User: The target is the Succinylglutamate desuccinylase/Aspartoacylase catalytic domain-containing protein from Pseudomonadota.

Target sequence: MSQKPSRLSSPIDFDAPGKQCDYVRLPHSVHRSAYGWLPIPIVCIRNGDGPTVLLMSGTHGDEYEGQVTLTKLVNQLEADDINGRLIILPMANFPAAKAGLRTSPIDELNLNRVYPGDPDGLPTMQIAYYIETVLMEMADYGLDLHSGGRHCTTSPARLVQAAQIAMELRLENS

Starting minibinder sequence: MSLKEKLKKKEGVKSKKVGDLEIFAFPIKDNYLEVYAFDENGNFIEFTIFGKKEFEEIFEKAVEIAKTLNEK

Here is the predicted structure of the unmutated complex.
């Protein structure tokens, strides 16, 4: 039995090899008719037949460390560096991330509290629904990085290793 | 009550000490674990991991990932 489709869309072809950087498009029409949708940055990197891993941050917009680290990872990583499909969502609640807020300024919702979302709900609920029914459905594993302030900072190199572990790839050297 | 003490009371929590890390994981819904990894100084990382696997397999994966993320 299929679920109701998400209203969100993206030009990303998740089956294509290579590195694609684009947006998930959240339909959103406010009093300003010039805006037809809100962008949520997304990257898909695919090489070979390995498993799919979803890396997310920015579930809370005021937790910057994961967002910065995933953005650096996107800039450093190329398709030849992986075997599988890596989907990166560095600012999952983009309205909140843009504003630097824990919750979205559009609907006051905490993305982390609204899973599995609602395709007909408020914007944050629609984001959760897309993540749940489209992205997580493709993923064999996923990580959502949280930073509440005083935890250890991680690096892009460590995230590559963590993604390799989640993709069930073995490190070449011990 | 400290964060670590609150985590020990979470329903379904599982913990493991690996070297200098103390790792706590608890289910928040089917196939989703919230994970905290504390170092010897009480600093911690937090992440959610999910997968199409049973709790024990996701937990062991979470432990491996937490070790990697805490290396400097």
């Amino acid at each position: 039995m299929s679920q109701k489709p998400s209203r969100l869309s993206s030009p990303i072809d998740f089956d294509a090899p290579g590195k694609q950087c684009d947006y998930v498009r959240l339909p959103h029409s406010v009093h300003r008719s010039a805006y037809g949708w809100l962008p949520i940055p997304i990257v898909c990197i695919r090489n070979g037949d390995g498993p799919t891993v979803l890396l997310m941050s920015g579930t809370h917009g005021d937790e910057y460390e994961g967002q910065v680290t995933l953005t650096k990872l996107v800039n450093q990583l190329e398709a030849d560096d992986i075997n599988g499909r890596l989907i990166i969502l560095p600012m999952a609640n983009f309205p909140a991330a843009k504003a630097g807020l824990r919750t979205s300024p559009i609907d006051e919702l905490n993305l982390n509290r609204v899973y599995p979302g609602d395709p007909d709900g408020l914007p944050t609920m629609q984001i959760a629904y897309y993540i749940e029914t489209v992205l997580m459905e493709m993923a064999d594993y996923g990580l959502d990085l949280h930073s509440g302030g005083r935890h250890c900072t991680t690096s892009p190199a460590r995230l590559v290793q963590a993604a390799q572990i989640a993709m069930e790839l073995r490190l070449e050297n011990s | 009550m400290s964060l670590k003490e609150k985590l020990k009371k979470k329903e379904g929590v599982k913990s493991k000490k690996v070297g200098d890390l103390e790792i706590f994981a608890f289910p928040i819904k089917d196939n989703y674990l919230e994970v905290y990894a504390f170092d010897e100084n009480g600093n911690f990382i937090e992440f959610t991991i999910f997968g199409k696997k049973e709790f024990e397999e996701i937990f062991e994966k979470a432990v491996e990932i937490a070790k990697t993320l805490n290396e400097k």

All structures and binding outcomes here are predicted from models of the complex, not measured.

The first candidate is Phe44→Tyr + Glu64→Phe. The binder's Phe44 makes a backbone hydrogen bond with target Cys152, and its Glu64 rests against target Ile165. What happens?

Reply: Predicted binding is unchanged, so the starting design stays the running best. Tyr44 touches target Gly148 in place of the Cys152 bond, and Phe64 still meets Ile165. The mutations may each be neutral, or they may offset one another.

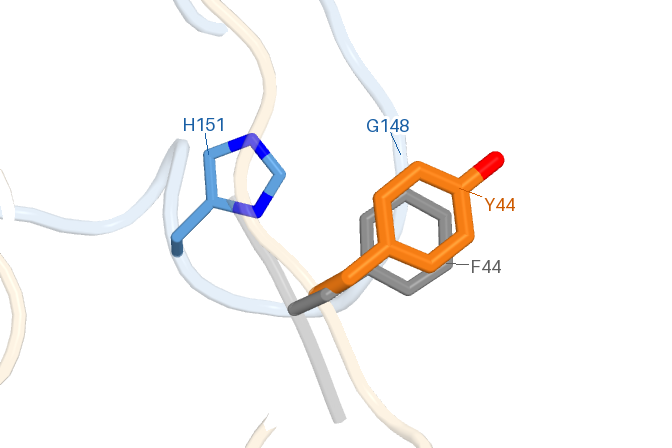
Phe44→Tyr near target Gly148 and His151, with the old side chain gray, the new one orange and target residues blue. Throughout, dashed lines are the polar contacts of just the one model drawn; the text goes by what most predictions agree on, which may be fewer bonds.

User: What about Leu69→Lys? This helix residue lies against target Arg158, Leu159 and Ala162, and its backbone hydrogen-bonds to Thr154.

Reply: Predicted affinity decreases sharply, and the model cannot place the binder reliably. Lysine probably fails to replace leucine's hydrophobic contact, while bringing a positive charge close to target Arg158.

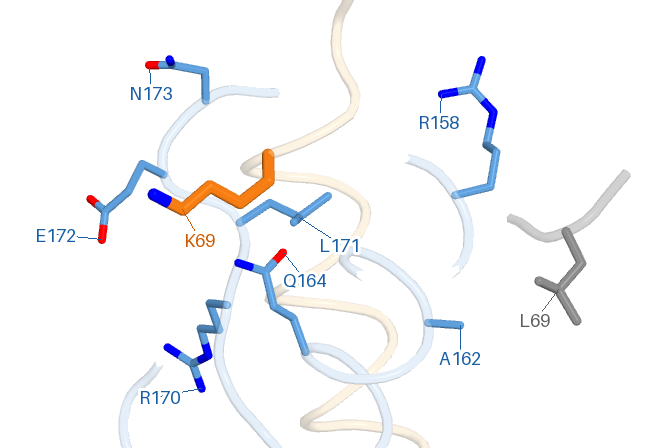
Leu69→Lys overlaid on the earlier design's pose, near target Arg158 and Ala162.

User: Next is Glu46→Tyr, in the binder's fourth strand. Glu46 touches target His146 and pairs with its backbone.

Reply: Computed binding holds steady, and the mutation is not kept. Tyr46 preserves both interactions with His146. The hydrogen bonding belongs to the main chain, which may explain why exchanging an acid for a ring matters little.

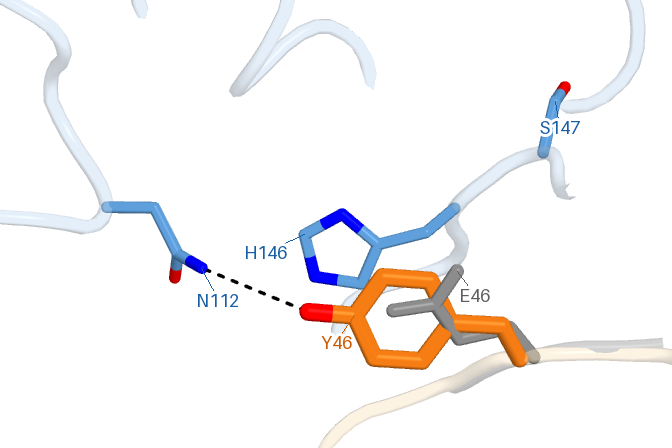
Glu46→Tyr beside target Asn112, His146 and Ser147.

User: And Phe50→Val? Further along that strand, Phe50 contacts target Leu54, Met136, Ala139, Tyr141 and Gly142, with a backbone hydrogen bond to Gly142.

Reply: This candidate is predicted to bind more weakly. Val50 keeps the backbone bond and still touches Met136 and Gly142, but loses the rest. Binder Tyr32 also loses contact with Met136. Valine seems too small to cover this largely hydrophobic patch.

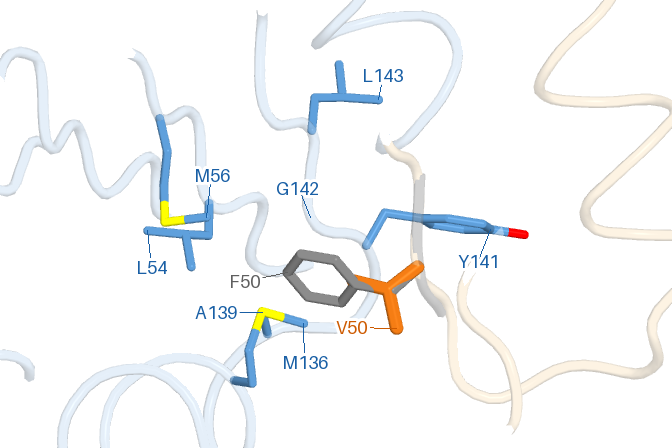
Phe50→Val among target Leu54, Met136, Ala139, Tyr141 and Gly142.

User: How does Glu46→Ser fare, at the residue that leans on target His146 and bonds to its backbone?

Reply: Predicted affinity stays about the same, leaving the starting design in place. Ser46 retains the backbone bond but gives up the other contact with His146, and binder Phe44 loses its bond to target Cys152. With both tyrosine and serine tolerated, strand pairing appears to be the main job here.

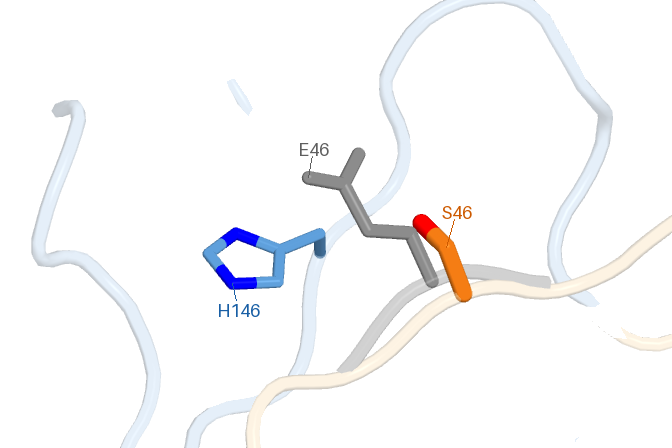
Glu46→Ser next to target His146.

User: Now Lys61→Leu + Lys72→Asn. Binder Lys61, in the second helix, touches target Tyr141 and Ile165 and hydrogen-bonds to the Ile165 backbone. The terminal Lys72 bonds through its own backbone to target Arg158.

Reply: By the model, binding is neither more nor less likely, so neither mutation is carried forward. Leu61 loses the hydrogen bond but adds target Ala166 to its contacts, while Asn72 keeps the bond to Arg158. Their separate effects are unknown.

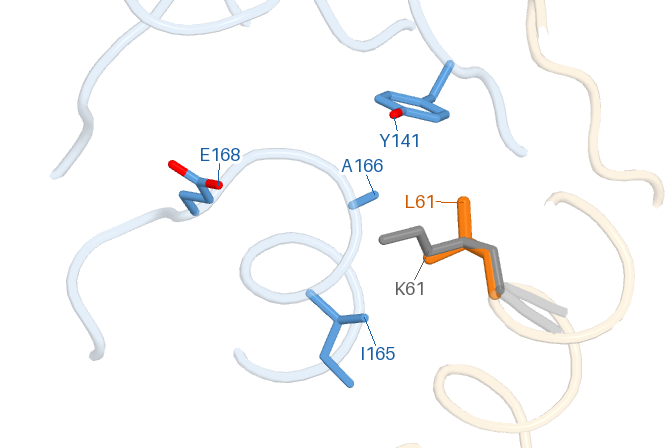
Lys61→Leu near target Tyr141, Ile165 and Ala166.

User: What does Ile49→Lys do? This strand residue sits against target Leu143.

Reply: Computed binding goes down steeply, and no dependable bound arrangement emerges. A likely cause is that lysine's charge is costly to bury beside a leucine, where isoleucine offered a compact, nonpolar surface.

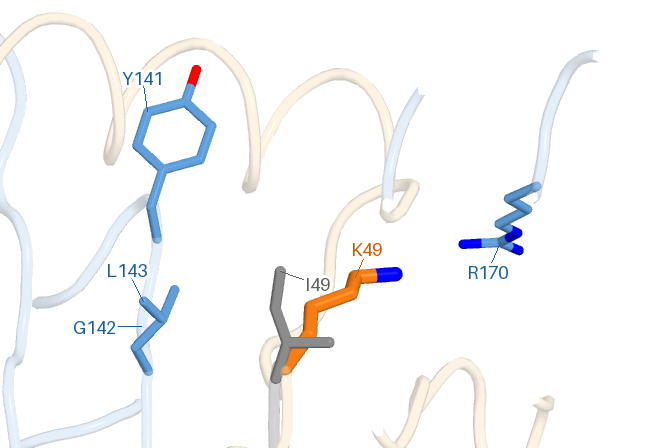
Ile49→Lys near target Tyr141, Gly142 and Leu143.

User: Consider Phe44→Tyr + Phe50→Tyr. Binder Phe44 pairs with the backbone of target Cys152, while Phe50 covers the target patch from Leu54 and Met136 to Gly142.

Reply: Predicted binding is improved, and this becomes the running best. Tyr44 lies against target Gly148 and Gly149 and forms a backbone hydrogen bond with Gly149. Tyr50 keeps Met136, Tyr141 and the Gly142 backbone bond, though not Leu54 or Ala139.

Unlike valine, tyrosine preserves the ring at position 50, and its hydroxyl may suit a partly exposed site. Still, neither mutation appears alone, and Tyr44 brought no gain alongside Phe64, so the credit goes to the pair.

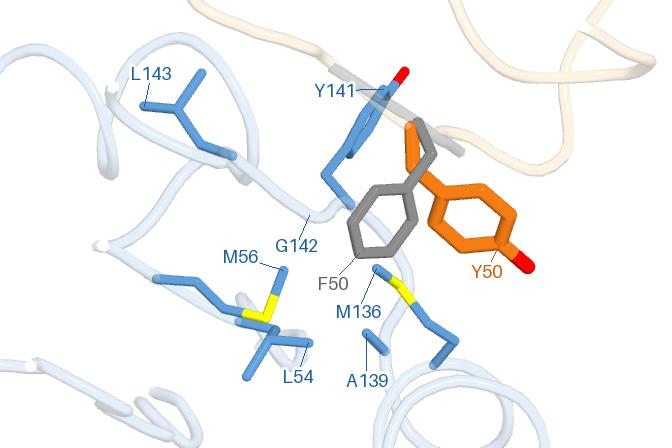
Phe50→Tyr among target Leu54, Met136, Tyr141 and Gly142.

User: On that design, what about Gly51→Ala? The glycine ends the fourth strand and only grazes target Asp140 and Tyr141.

Reply: The candidate is predicted to bind more tightly and takes over as the running best. Ala51 settles against Tyr141, and neighbouring binder Lys52 gains a salt bridge with target Glu137. The added methyl group plausibly fills a small gap, and alanine may also steady the strand by being less flexible than glycine.

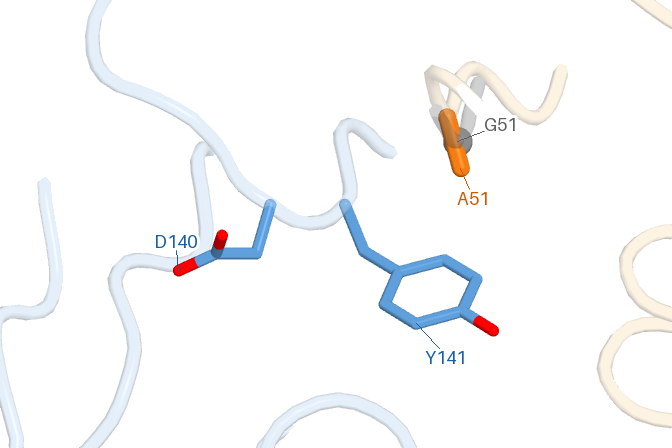
Gly51→Ala beside target Asp140 and Tyr141.

User: Next comes Lys53→Asn, in the loop just beyond. Lys53 also rests on target Tyr141.

Reply: Predicted binding is greatly reduced. Asn53 touches target Leu169 instead, binder Ile49 loses a contact it had with Tyr141, and the salt bridge from Lys52 to target Glu137 disappears. Lysine's long hydrocarbon stem can lie along an aromatic ring, which the short, polar asparagine probably cannot match.

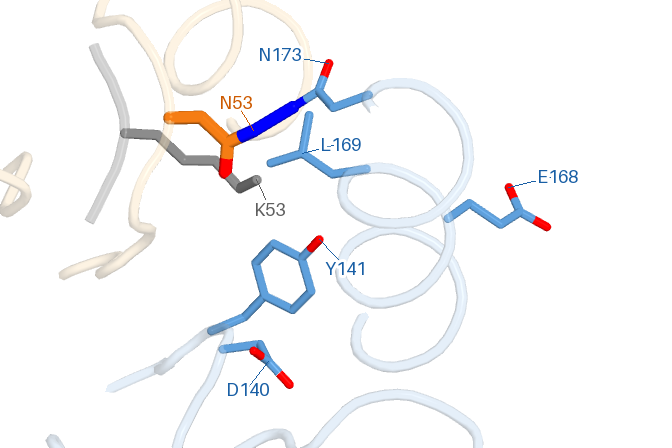
Lys53→Asn near target Asp140, Tyr141 and Leu169.

User: And Phe47→Asn? This ring, midway along the binder's fourth strand, contacts target Leu143 and Leu145.

Reply: The design is far less likely to bind, by the model, which finds no convincing placement for it. A small amide presumably leaves these leucines poorly covered and puts polar atoms in a hydrophobic setting.

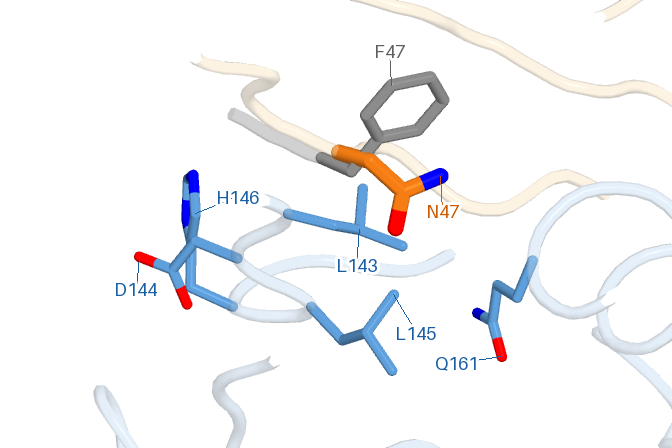
Phe47→Asn near target Leu143, Leu145 and His146.

User: How about Ile49→Trp? In the running best, Ile49 touches target Tyr141 and Leu143.

Reply: Predicted affinity decreases greatly. Trp49 keeps those contacts and adds target Gly142 and Ala166, but binder Tyr32 loses its hydrogen bond to target Glu132, Lys52 its salt bridge to Glu137, and Lys61 its contact with Tyr141. The bulky ring may crowd its neighbours. Taken with the lysine result, this suggests the site needs both nonpolar character and moderate size.

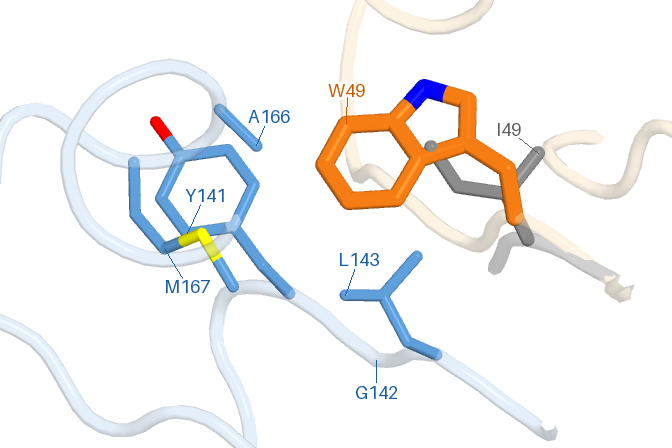
Ile49→Trp among target Tyr141, Gly142, Leu143 and Ala166.

User: What happens with Phe47→Leu, at the ring that meets target Leu143 and Leu145?

Reply: It is predicted to bind much more weakly, and the binder docks differently. Leu47 keeps Leu145, loses Leu143 and meets target Leu159, Ala162 and Ala163. Since asparagine and leucine both fare poorly, hydrophobicity alone seems insufficient. Phenylalanine's size and flat shape probably help set the binder's position.

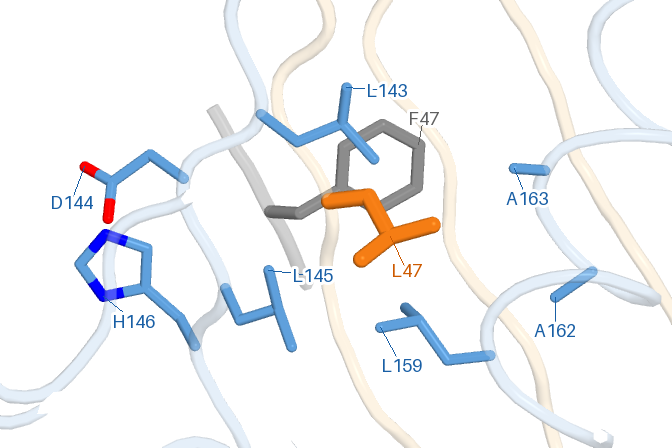
Phe47→Leu near target Leu143, Leu145, Leu159 and Ala162.

User: Now Lys61→Ile. In the running best, Lys61 touches target Tyr141 and Ile165, hydrogen-bonds to the Ile165 backbone and forms a salt bridge with Glu168.

Reply: Computed binding goes up, making this the new running best. Ile61 gives up those polar bonds and sits against Tyr141 and target Ala166. Binder Glu64 and Ile65 now reach Ala166 too, although Ile49 loses its target contacts.

A compact hydrophobic side chain may let the binder's helix nestle against the target's. Leu61 also reached Ala166 without a predicted gain, but it came with Lys72→Asn in an earlier design, so the difference could reflect shape or context.

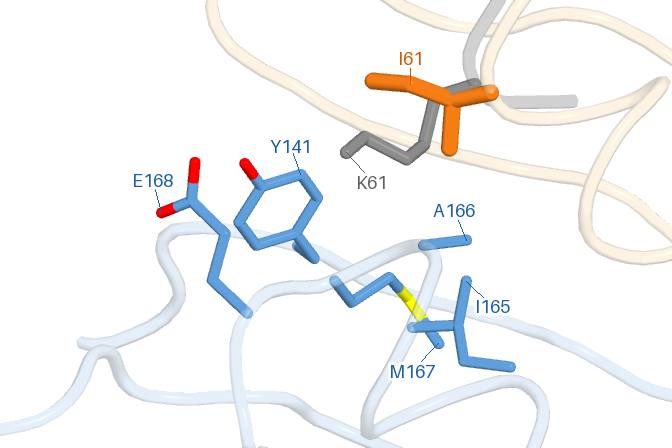
Lys61→Ile near target Tyr141, Ile165, Ala166 and Glu168.

User: What about Ala51→Gly, at the residue now resting on target Tyr141?

Reply: Predicted binding is reduced by a large margin, so alanine stays. Gly51 merely brushes target Asp140 and Tyr141, while binder Glu64 loses contact with target Ala166 and Leu69 with Leu159. This agrees with the earlier gain from alanine, and suggests that its methyl group helps seat more than the strand alone.

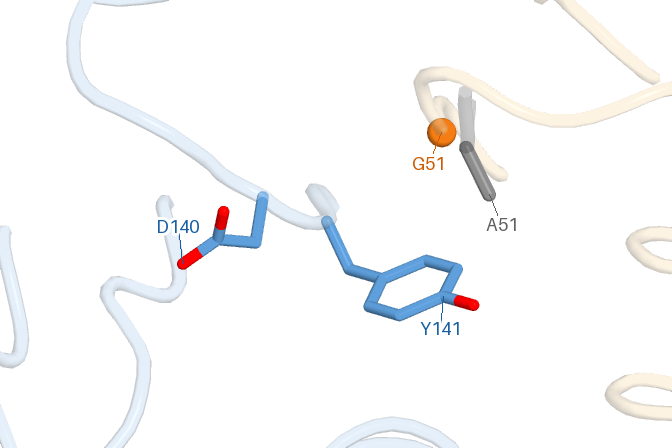
Ala51→Gly beside target Asp140 and Tyr141.

User: Which design is best overall?

Reply: It is the one carrying Phe44→Tyr + Phe50→Tyr + Gly51→Ala + Lys61→Ile. It is predicted to bind much more tightly than the starting design, and the model is confident in its interface.

Final sequence: MSLKEKLKKKEGVKSKKVGDLEIFAFPIKDNYLEVYAFDENGNYIEFTIYAKKEFEEIFEIAVEIAKTLNEK

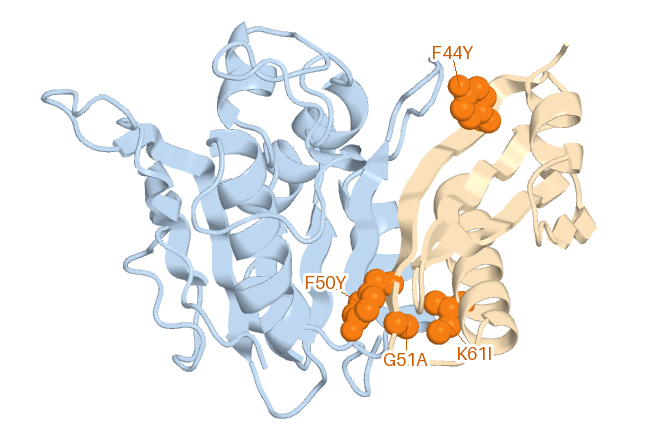
The final complex, with the target pale blue, the binder pale orange and side chains that differ from the start as orange spheres.

User: What does this target want from a binder?

Reply: The predictions favor a strand that pairs with the target's own, with binder positions 46, 48 and 50 hydrogen-bonding to the backbone of target His146, Asp144 and Gly142. Position 46 tolerates varied side chains, but its neighbours are more selective. The model prefers phenylalanine at 47, against target Leu143 and Leu145, a moderately sized hydrophobic residue at 49, and an aromatic ring at 50, by target Met136. Tyrosines at 44 and 50 are favored as a pair.

Around target Tyr141, the preferred binder residues are alanine at 51, the long lysine at 53 and isoleucine at 61. The binder's helix completes the interface, with Ile61 and Ile65 against target Ala166, and Leu69 against Arg158, Leu159 and Ala162.

The predictions argue against lysine at binder positions 49 or 69, tryptophan at 49, smaller replacements for the rings at 47 and 50, glycine at 51 and asparagine at 53.